# Mutations in a minibinder against a DinB family protein

The target was a DinB family protein from Mucilaginibacter.

Target sequence: MNLPRLRSHIKNRIAMKDLLKELQDTKSELTNLISSISEDDFNAIPFESCWTPSQVTEHIINAVGVDMLYGETKPTPRSPDDKIAETAKLFLNMEIKMESPGFIYPSGKQHSKAEMLDIVNNKFTGLINAVKTLDLSLTCTAFEIPGFGEFTRLEFIWFYIYHTQRHIFQLKNIAKALAG

Starting binder sequence: MESEARSLITPMADLLAAALKENGRSESFLSDEEKRIIDEGANTSDPETVQKAYELFTELMKKLRQ

This is the structural model for those sequences.
Amino acid sequence: MNLPRLRSHIKNRIAMKDLLKELQDTKSELTNLISSISEDDFNAIPFESCWTPSQVTEHIINAVGVDMLYGETKPTPRSPDDKIAETAKLFLNMEIKMESPGFIYPSGKQHSKAEMLDIVNNKFTGLINAVKTLDLSLTCTAFEIPGFGEFTRLEFIWFYIYHTQRHIFQLKNIAKALAG
Amino acid sequence: MESEARSLITPMADLLAAALKENGRSESFLSDEEKRIIDEGANTSDPETVQKAYELFTELMKKLRQ
């Protein structure tokens, strides 16, 4: 074993440890936030044209595509984390506003907190299991992220984390408005 | 498992909205028909409808980021 190979093994273990921590922290932050919202507030409209907490939560869980990680793959001819920084920039550096995309509409369904917490736990447990069991350096070939091309499993997982973190911020603002 | 392109439509809407803001554009960048296609794709299990929305997102992001 030469020094570059040894350094690569150490970097991969640290990166995986950081990823698992971020997944667990994001899961805990989301579940704690949902748990802190009363059942009455969970389906309440905080103000005109705003999504309810349950609608924001539905949007989050619909976006976590664990099954994307289990489709066809190929070797990655680039660094497997090349596209993470731009994803973070788009999701985390936007202006702080309580806005959802104006070109999708939430379902009319009302949801219980218990139902939503169960789905969140299952989705994030699925991501954690994928981190522990899959080669995250491989490129997923079934679909591309528009404007970015093909993502590795690693890049999809970070995409899901940053998207979730953006909406955790939105949900905090909504919950504050409802508490009043 | 019902994992198809469907799980991508929802966060692609956020991604497109973020990219519009970064490029100083409003949602009027999308036509009413384009908005309808995206909304239908986000709210259905029909694979053809989902695929149509996915392809539209691809074209819109490409156009915006040029």
């Amino acid at each position: 074993m030469n020094l570059p190979r040894l350094r690569s093994h150490i970097k991969n273990r640290i990166a995986m440890k950081d990823l698992l921590k971020e997944l667990q922290d994001t899961k805990s932050e989301l579940t704690n936030l949902i748990s802190s919202i009363s059942e009455d507030d969970f389906n309440a409209i905080p103000f005109e044209s705003c999504w309810t907490p349950s609608q924001v939560t539905e949007h989050i869980i619909n976006a976590v595509g664990v099954d994307m990680l289990y489709g066809e793959t190929k070797p990655t001819p680039r660094s497997p984390d090349d596209k993470i920084a731009e994803t973070a920039k788009l999701f985390l550096n936007m202006e702080i506003k309580m806005e959802s995309p104006g070109f999708i509409y939430p379902s009319g369904k009302q949801h219980s907190k218990a139902e939503m917490l169960d789905i969140v736990n299952n989705k994030f447990t699925g991501l954690i299991n994928a981190v522990k069991t899959l080669d995250l350096s491989l490129t997923c070939t079934a679909f591309e992220i528009p404007g970015f091309g093909e993502f590795t499993r690693l890049e999809f997982i970070w995409f899901y984390i940053y998207h979730t973190q953006r909406h955790i911020f939105q949900l905090k603002n909504i919950a504050k408005a409802l508490a009043g | 498992m019902e994992s198809e392109a469907r799980s991508l439509i929802t966060p692609m809407a956020d991604l497109l909205a973020a990219a519009l803001k970064e490029n100083g554009r409003s949602e009027s960048f999308l036509s009413d028909e384009e908005k309808r296609i995206i909304d239908e794709g986000a709210n259905t299990s029909d694979p053809e409808t989902v695929q149509k929305a996915y392809e539209l997102f691809t074209e819109l992001m490409k156009k915006l980021r040029q």

All structures and outcomes described here were predicted computationally, and none was tested by experiment.

## Candidate 1: E4->I + L16->R

E4->I + L16->R was predicted to be harmful. In binder helix 1, I4 lay against target D67, M68 and F143, where glutamate had made only slight contact. R16 still met target F103, but binder E27 lost its hydrogen bond to the target G102 backbone. A charge beside the F103 ring may have outweighed the added packing.

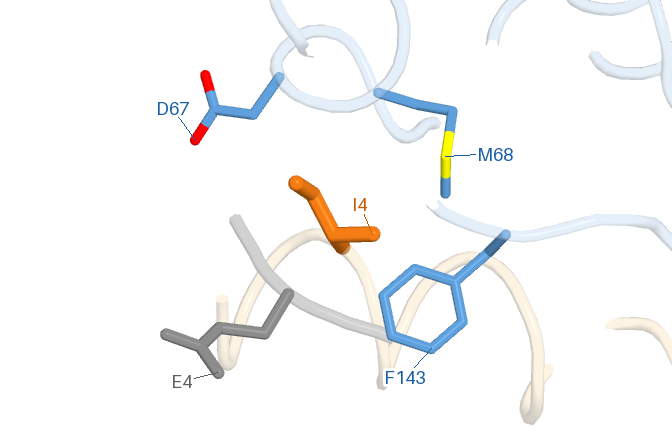
E4->I, with the old side chain in gray, the new one in orange, and target D67, M68 and F143 in blue. Each close-up shows one of several predicted models, with close polar atoms joined by dashes; the discussion ignores those that don't recur across predictions.

## Candidate 2: E4->Y + R65->Y

Predicted affinity was essentially unchanged by E4->Y + R65->Y, and the baseline was kept. Y4 rested on target D67, M68 and F143. In helix 3, Y65 gave up arginine's salt bridge to target E86 and hydrogen bond to the G147 backbone. The gain and loss may have offset each other.

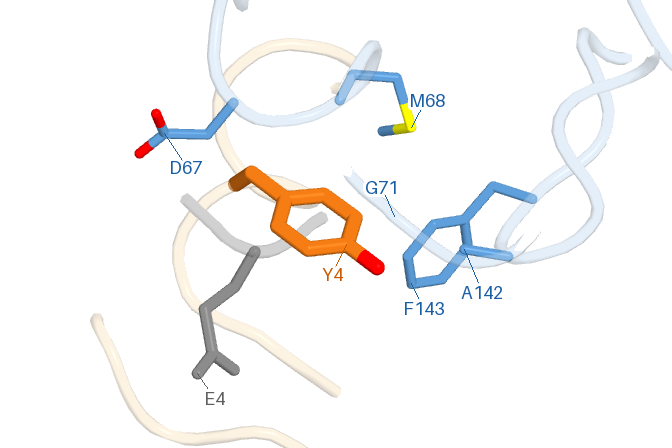
E4->Y beside target D67, M68 and F143.

## Candidate 3: S7->N + L16->H

With S7->N + L16->H, the modelled interaction got weaker. N7, like serine, only grazed target N62, A63 and G65. Further along helix 1, H16 lost leucine's contact with target F103, and binder A13 lost P101 and F103. Reduced nonpolar cover of this target loop was a plausible cause, although neither mutation was isolated.

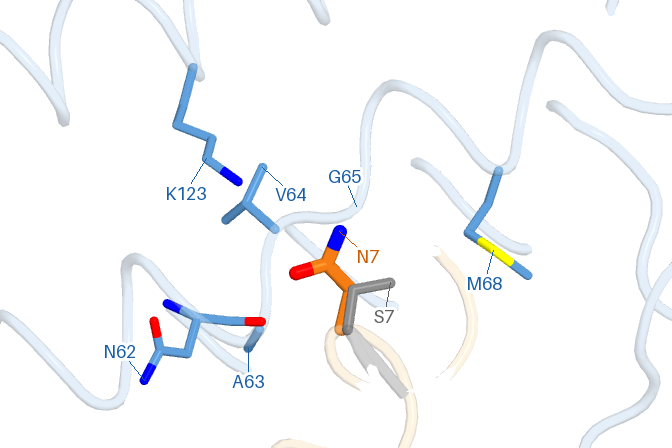
S7->N near target N62, A63, V64 and G65.

## Candidate 4: D14->E + K35->Y

D14->E + K35->Y was inferior by the score. In the baseline, D14 in helix 1 hydrogen-bonded to target H59, H163 and H167, while K35 in helix 2 leaned on target F103. The mutant could not be placed reliably. Glutamate's extra methylene might fit the histidine cluster poorly, but the tyrosine could also have been responsible.

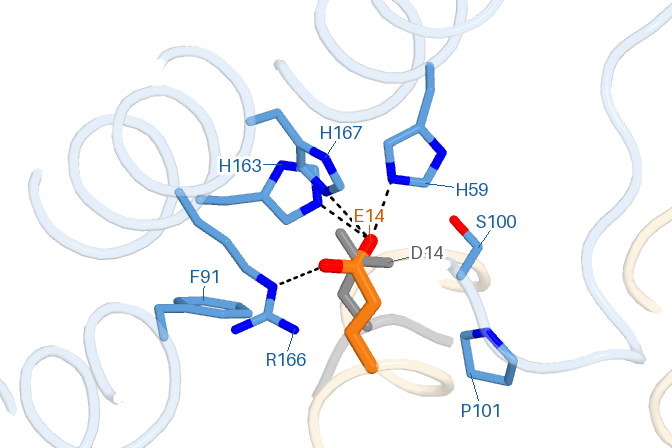
D14->E with target H59, H163 and H167.

## Candidate 5: L30->Y

Predicted affinity decreased with L30->Y. In the loop after binder helix 1, tyrosine kept leucine's contact with target F103, but binder T10, D14 and L16 lost contact with target N62, P101 and F103, respectively. The larger ring may have nudged helix 1 out of position.

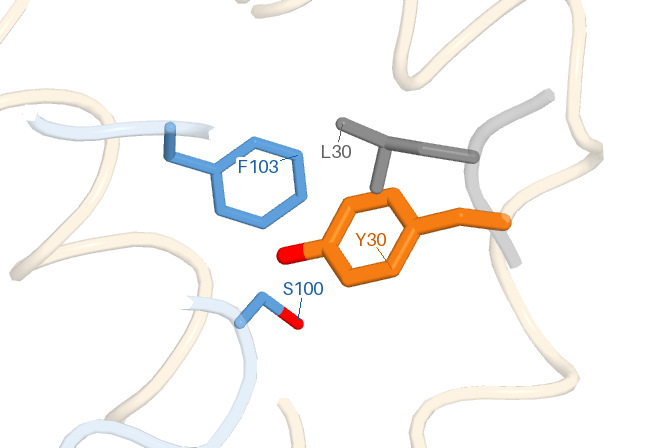
L30->Y next to target S100 and F103.

## Candidate 6: E34->Q + R65->K

E34->Q + R65->K was predicted to be beneficial and became the baseline. Position 34, in helix 2, had no consistent target contact before or after. K65 reproduced arginine's salt bridge to target E86 and hydrogen bond to the G147 backbone. The contacts therefore did not explain the gain.

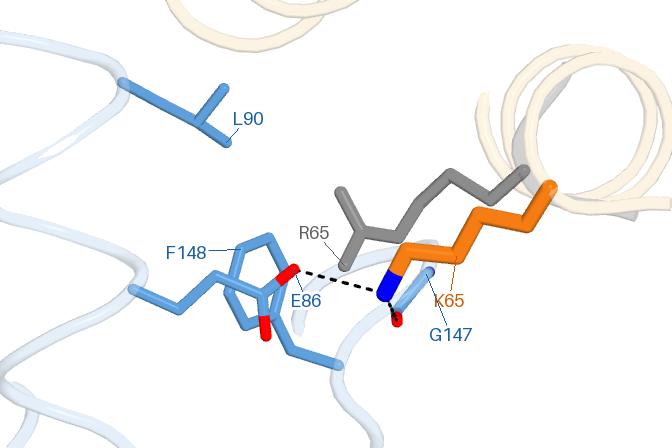
R65->K with target E86, L90, G147 and F148.

## Candidate 7: D14->F

The single mutation D14->F was predicted to be deleterious. Phenylalanine touched target S100, P101 and H167, but could not replace aspartate's hydrogen bonds to the histidines or its salt bridge to target R166. Binder T10 gained a hydrogen bond to target H59 while losing N62 and A63. This polar site appeared to prefer a compact carboxylate.

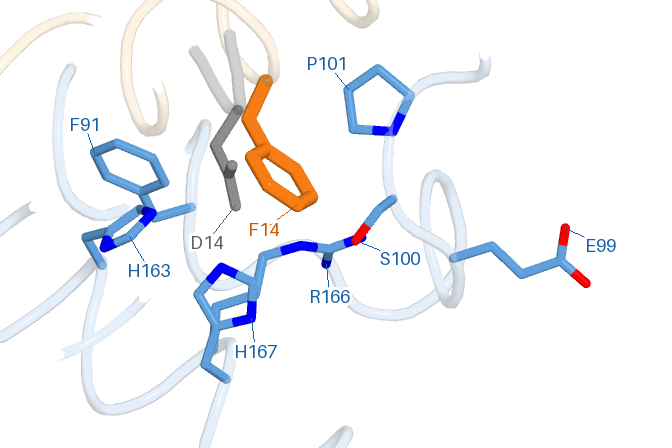
D14->F among target P101, H163, R166 and H167.

## Candidate 8: E27->K + L30->K

The modelled interaction got much weaker with E27->K + L30->K. Both binder loop residues had contacted target F103, and E27 had hydrogen-bonded to the G102 backbone. No reliable binding mode emerged. The lysines removed a hydrogen-bond acceptor and a hydrophobic side chain, and either loss could have loosened the hold on this target loop.

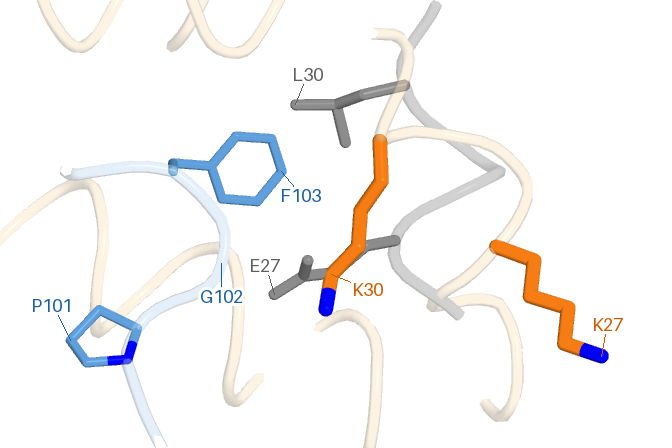
E27->K + L30->K beside target P101, G102 and F103.

## Candidate 9: E4->A + T10->V

E4->A + T10->V was predicted to be neutral and was not carried forward. A4 contacted target M68, and V10 retained threonine's contacts with target H59, N62 and A63. Valine resembles threonine in shape, suggesting that the hydroxyl was dispensable here.

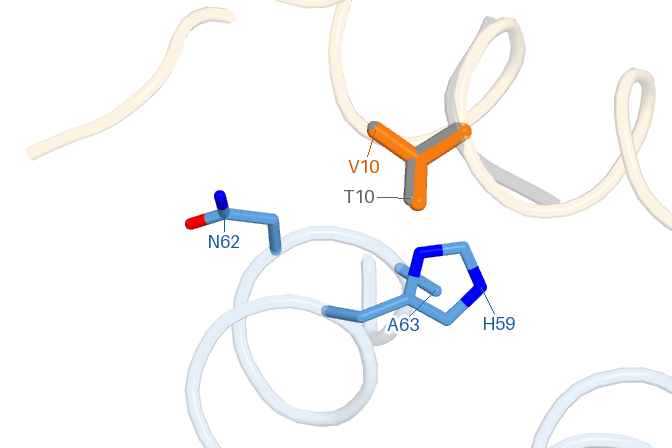
T10->V with target H59, N62 and A63.

## Candidate 10: K21->N + L30->Y

Predicted affinity decreased sharply with K21->N + L30->Y. N21, in helix 1, met target I96 more closely than lysine had, and Y30 stayed on target F103. However, binder T10 lost target N62 and A63, and binder D14 lost P101. These losses resembled those of L30->Y alone, so the larger penalty suggested an added cost from N21 that its own contacts did not explain.

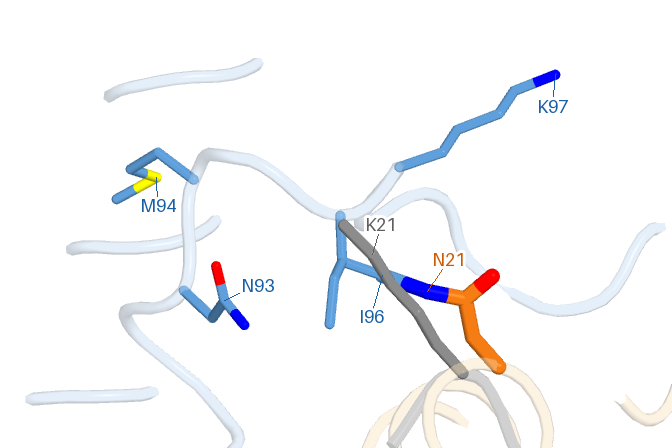
K21->N near target N93, M94, I96 and K97.

## Candidate 11: A5->L

A5->L increased predicted affinity and joined the baseline. Alanine, near the start of helix 1, had made no persistent contact in the preceding baseline, whereas leucine reached target F143. The longer hydrophobic side chain probably helped by covering part of that aromatic ring.

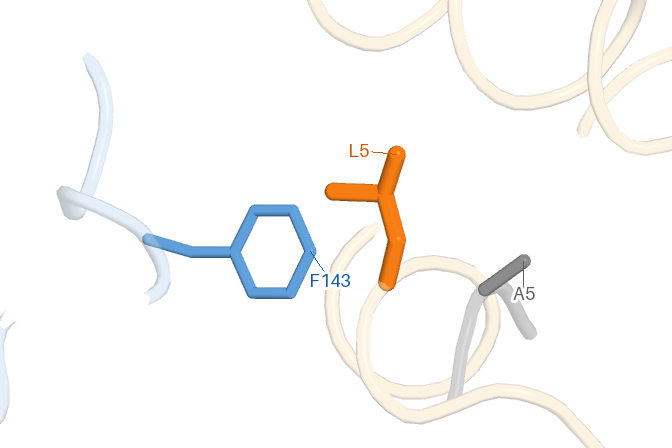
A5->L beside target F143.

## Candidate 12: E2->A + M61->L

By the score, E2->A + M61->L was inferior to the baseline. Position 2 had no stable target contact in either form. In helix 3, L61 kept target P146 but lost G147, while binder D14 lost contacts with target F91, P101 and R166. Flexible methionine may have followed the target loop better than branched leucine, although an effect of E2->A could not be excluded.

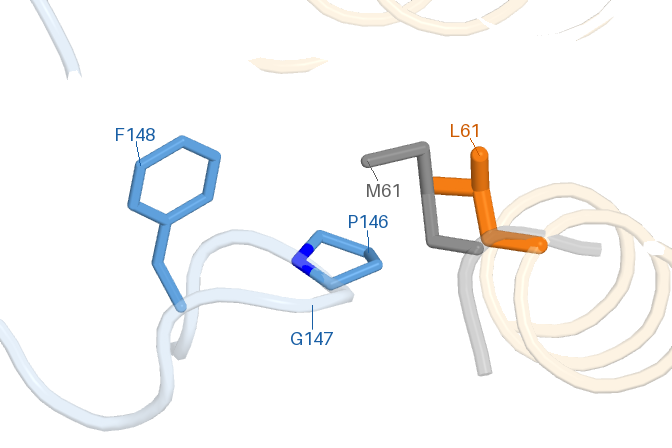
M61->L with target P146, G147 and F148.

## Candidate 13: T58->A

T58->A was predicted to be harmless but offered no clear gain, so the baseline stood. Alanine in helix 3 settled against target P146, which threonine had only brushed. Such a small contact apparently mattered little.

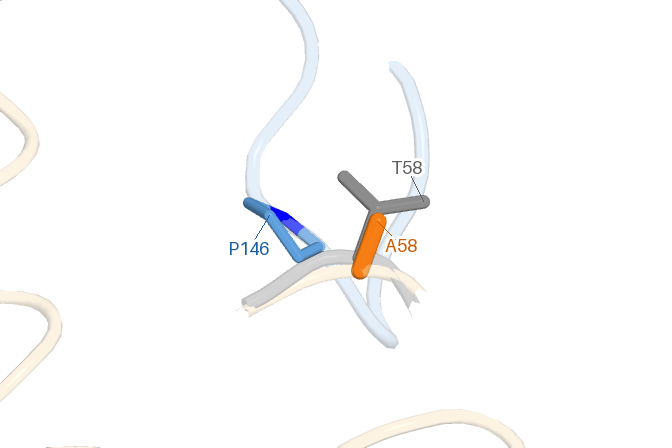
T58->A next to target P146.

## Candidate 14: L15->K + N43->Q

L15->K + N43->Q was predicted to be strongly deleterious. L15, in helix 1, had nestled against target L90, F91 and F148, and N43, in helix 2, had hydrogen-bonded to the target Y105 backbone. The mutant's placement was uncertain. Burying a charge in that hydrophobic patch would probably be costly, and the longer glutamine might also have disrupted the hydrogen bond.

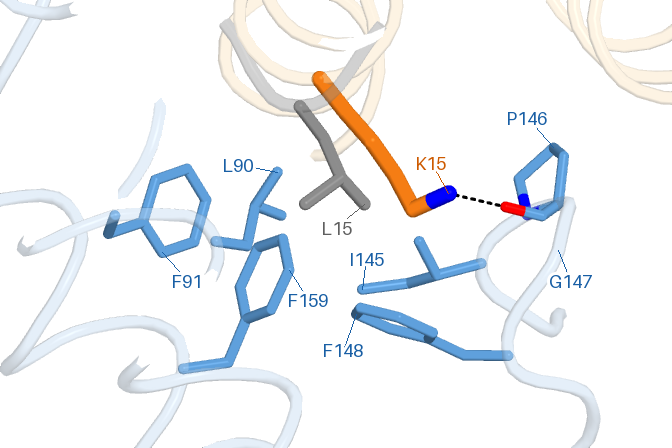
L15->K among target L90, F91, F148 and F159.

## Candidate 15: L5->M + Y54->R

L5->M + Y54->R made the modelled interaction far weaker. M5 lost leucine's contact with target F143. In helix 3, R54 touched F143 but lacked tyrosine's hydrogen bond to the target E144 backbone and its contact with P146. Binder E4 also sat near the similarly charged target D67. Both mutations could have contributed by loosening the same target loop.

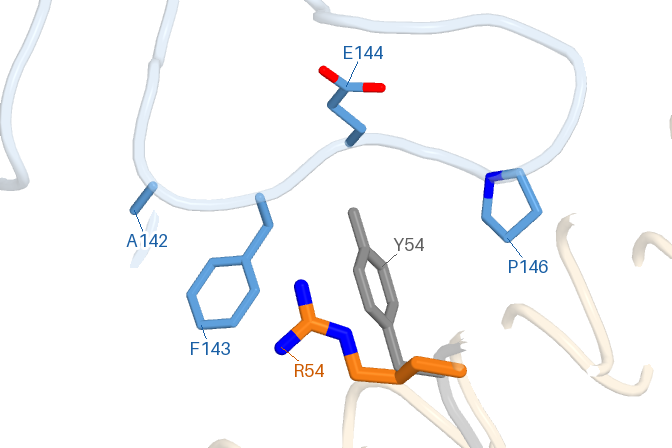
Y54->R with target A142, F143, E144 and P146.

## Candidate 16: K62->R

Predicted affinity held roughly level with K62->R, which was not adopted. Neither side chain at this helix 3 position consistently reached the target. Binder D14 lost its salt bridge to target R166, suggesting that this bridge was not essential.

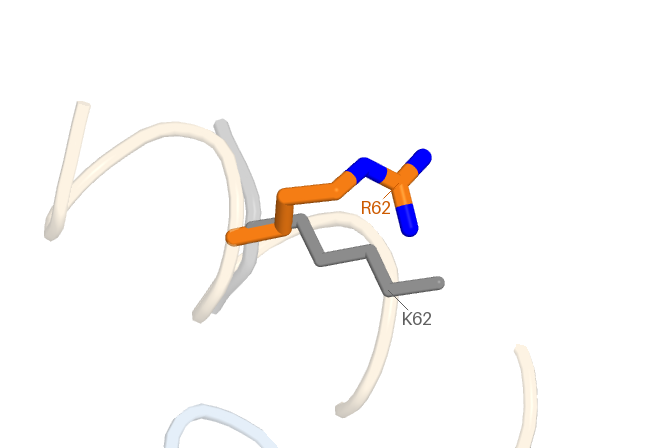
K62->R, with no target residue close enough to be drawn.

## Candidate 17: E4->A + S7->N

With E4->A + S7->N, the modelled interaction got stronger, and both mutations were kept. A4 retained target D67 and M68, lost F143, and removed a negative charge near D67. Where serine had made only glancing contact, N7 hydrogen-bonded to the target N62 backbone and lay against V64 and G65. Binder L8 shifted from target F143 to I145.

The new hydrogen bond and reduced repulsion may have acted together. Neither mutation could be credited alone: each had appeared in an earlier pair without a gain, and N7 had not formed this bond alongside L16->H.

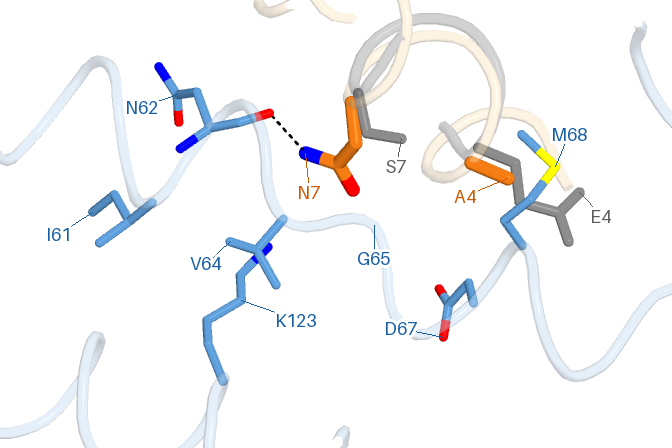
E4->A + S7->N near target N62, V64, G65, D67 and M68.

## E4->A + A5->L + S7->N + E34->Q + R65->K

Candidate 17, carrying these five mutations, was the best design overall. It was far superior to the start by the score, and its interface was predicted with confidence.

Final binder sequence: MESALRNLITPMADLLAAALKENGRSESFLSDEQKRIIDEGANTSDPETVQKAYELFTELMKKLKQ

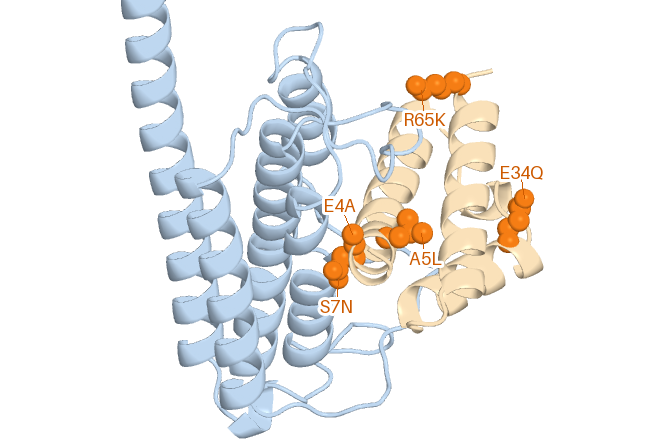
The final complex, with the target in pale blue, the binder in pale orange, and side chains that differ from the start as orange spheres.

## What the predictions favored

Binder helix 1 carried the core of the modelled interface. The predictions favored a short carboxylate, D14, against target H59, H163 and H167, and a hydrophobic L15 against target L90, F91 and F148. Near the start of the helix, they favored leucine at position 5 reaching target F143, and a small, uncharged A4 paired with a hydrogen-bonding N7.

Two target loops supplied further contacts. Around target F103, the preferred binder had leucines at positions 16 and 30, with E27 and N43 hydrogen-bonding to the target backbone. Along target F143 to G147, it had an aromatic, hydrogen-bonding Y54, a flexible M61 and a lysine at 65, whose benefit was not separated from that of Q34.

The clearest substitutions to avoid were phenylalanine at binder position 14 and tyrosine at 30, each predicted to be harmful alone. Paired mutations also argued, less directly, against glutamate at 14 and positive charges at 15, 16, 27, 30 and 54. Modest changes at 10, 58 and 62 were tolerated without predicted benefit.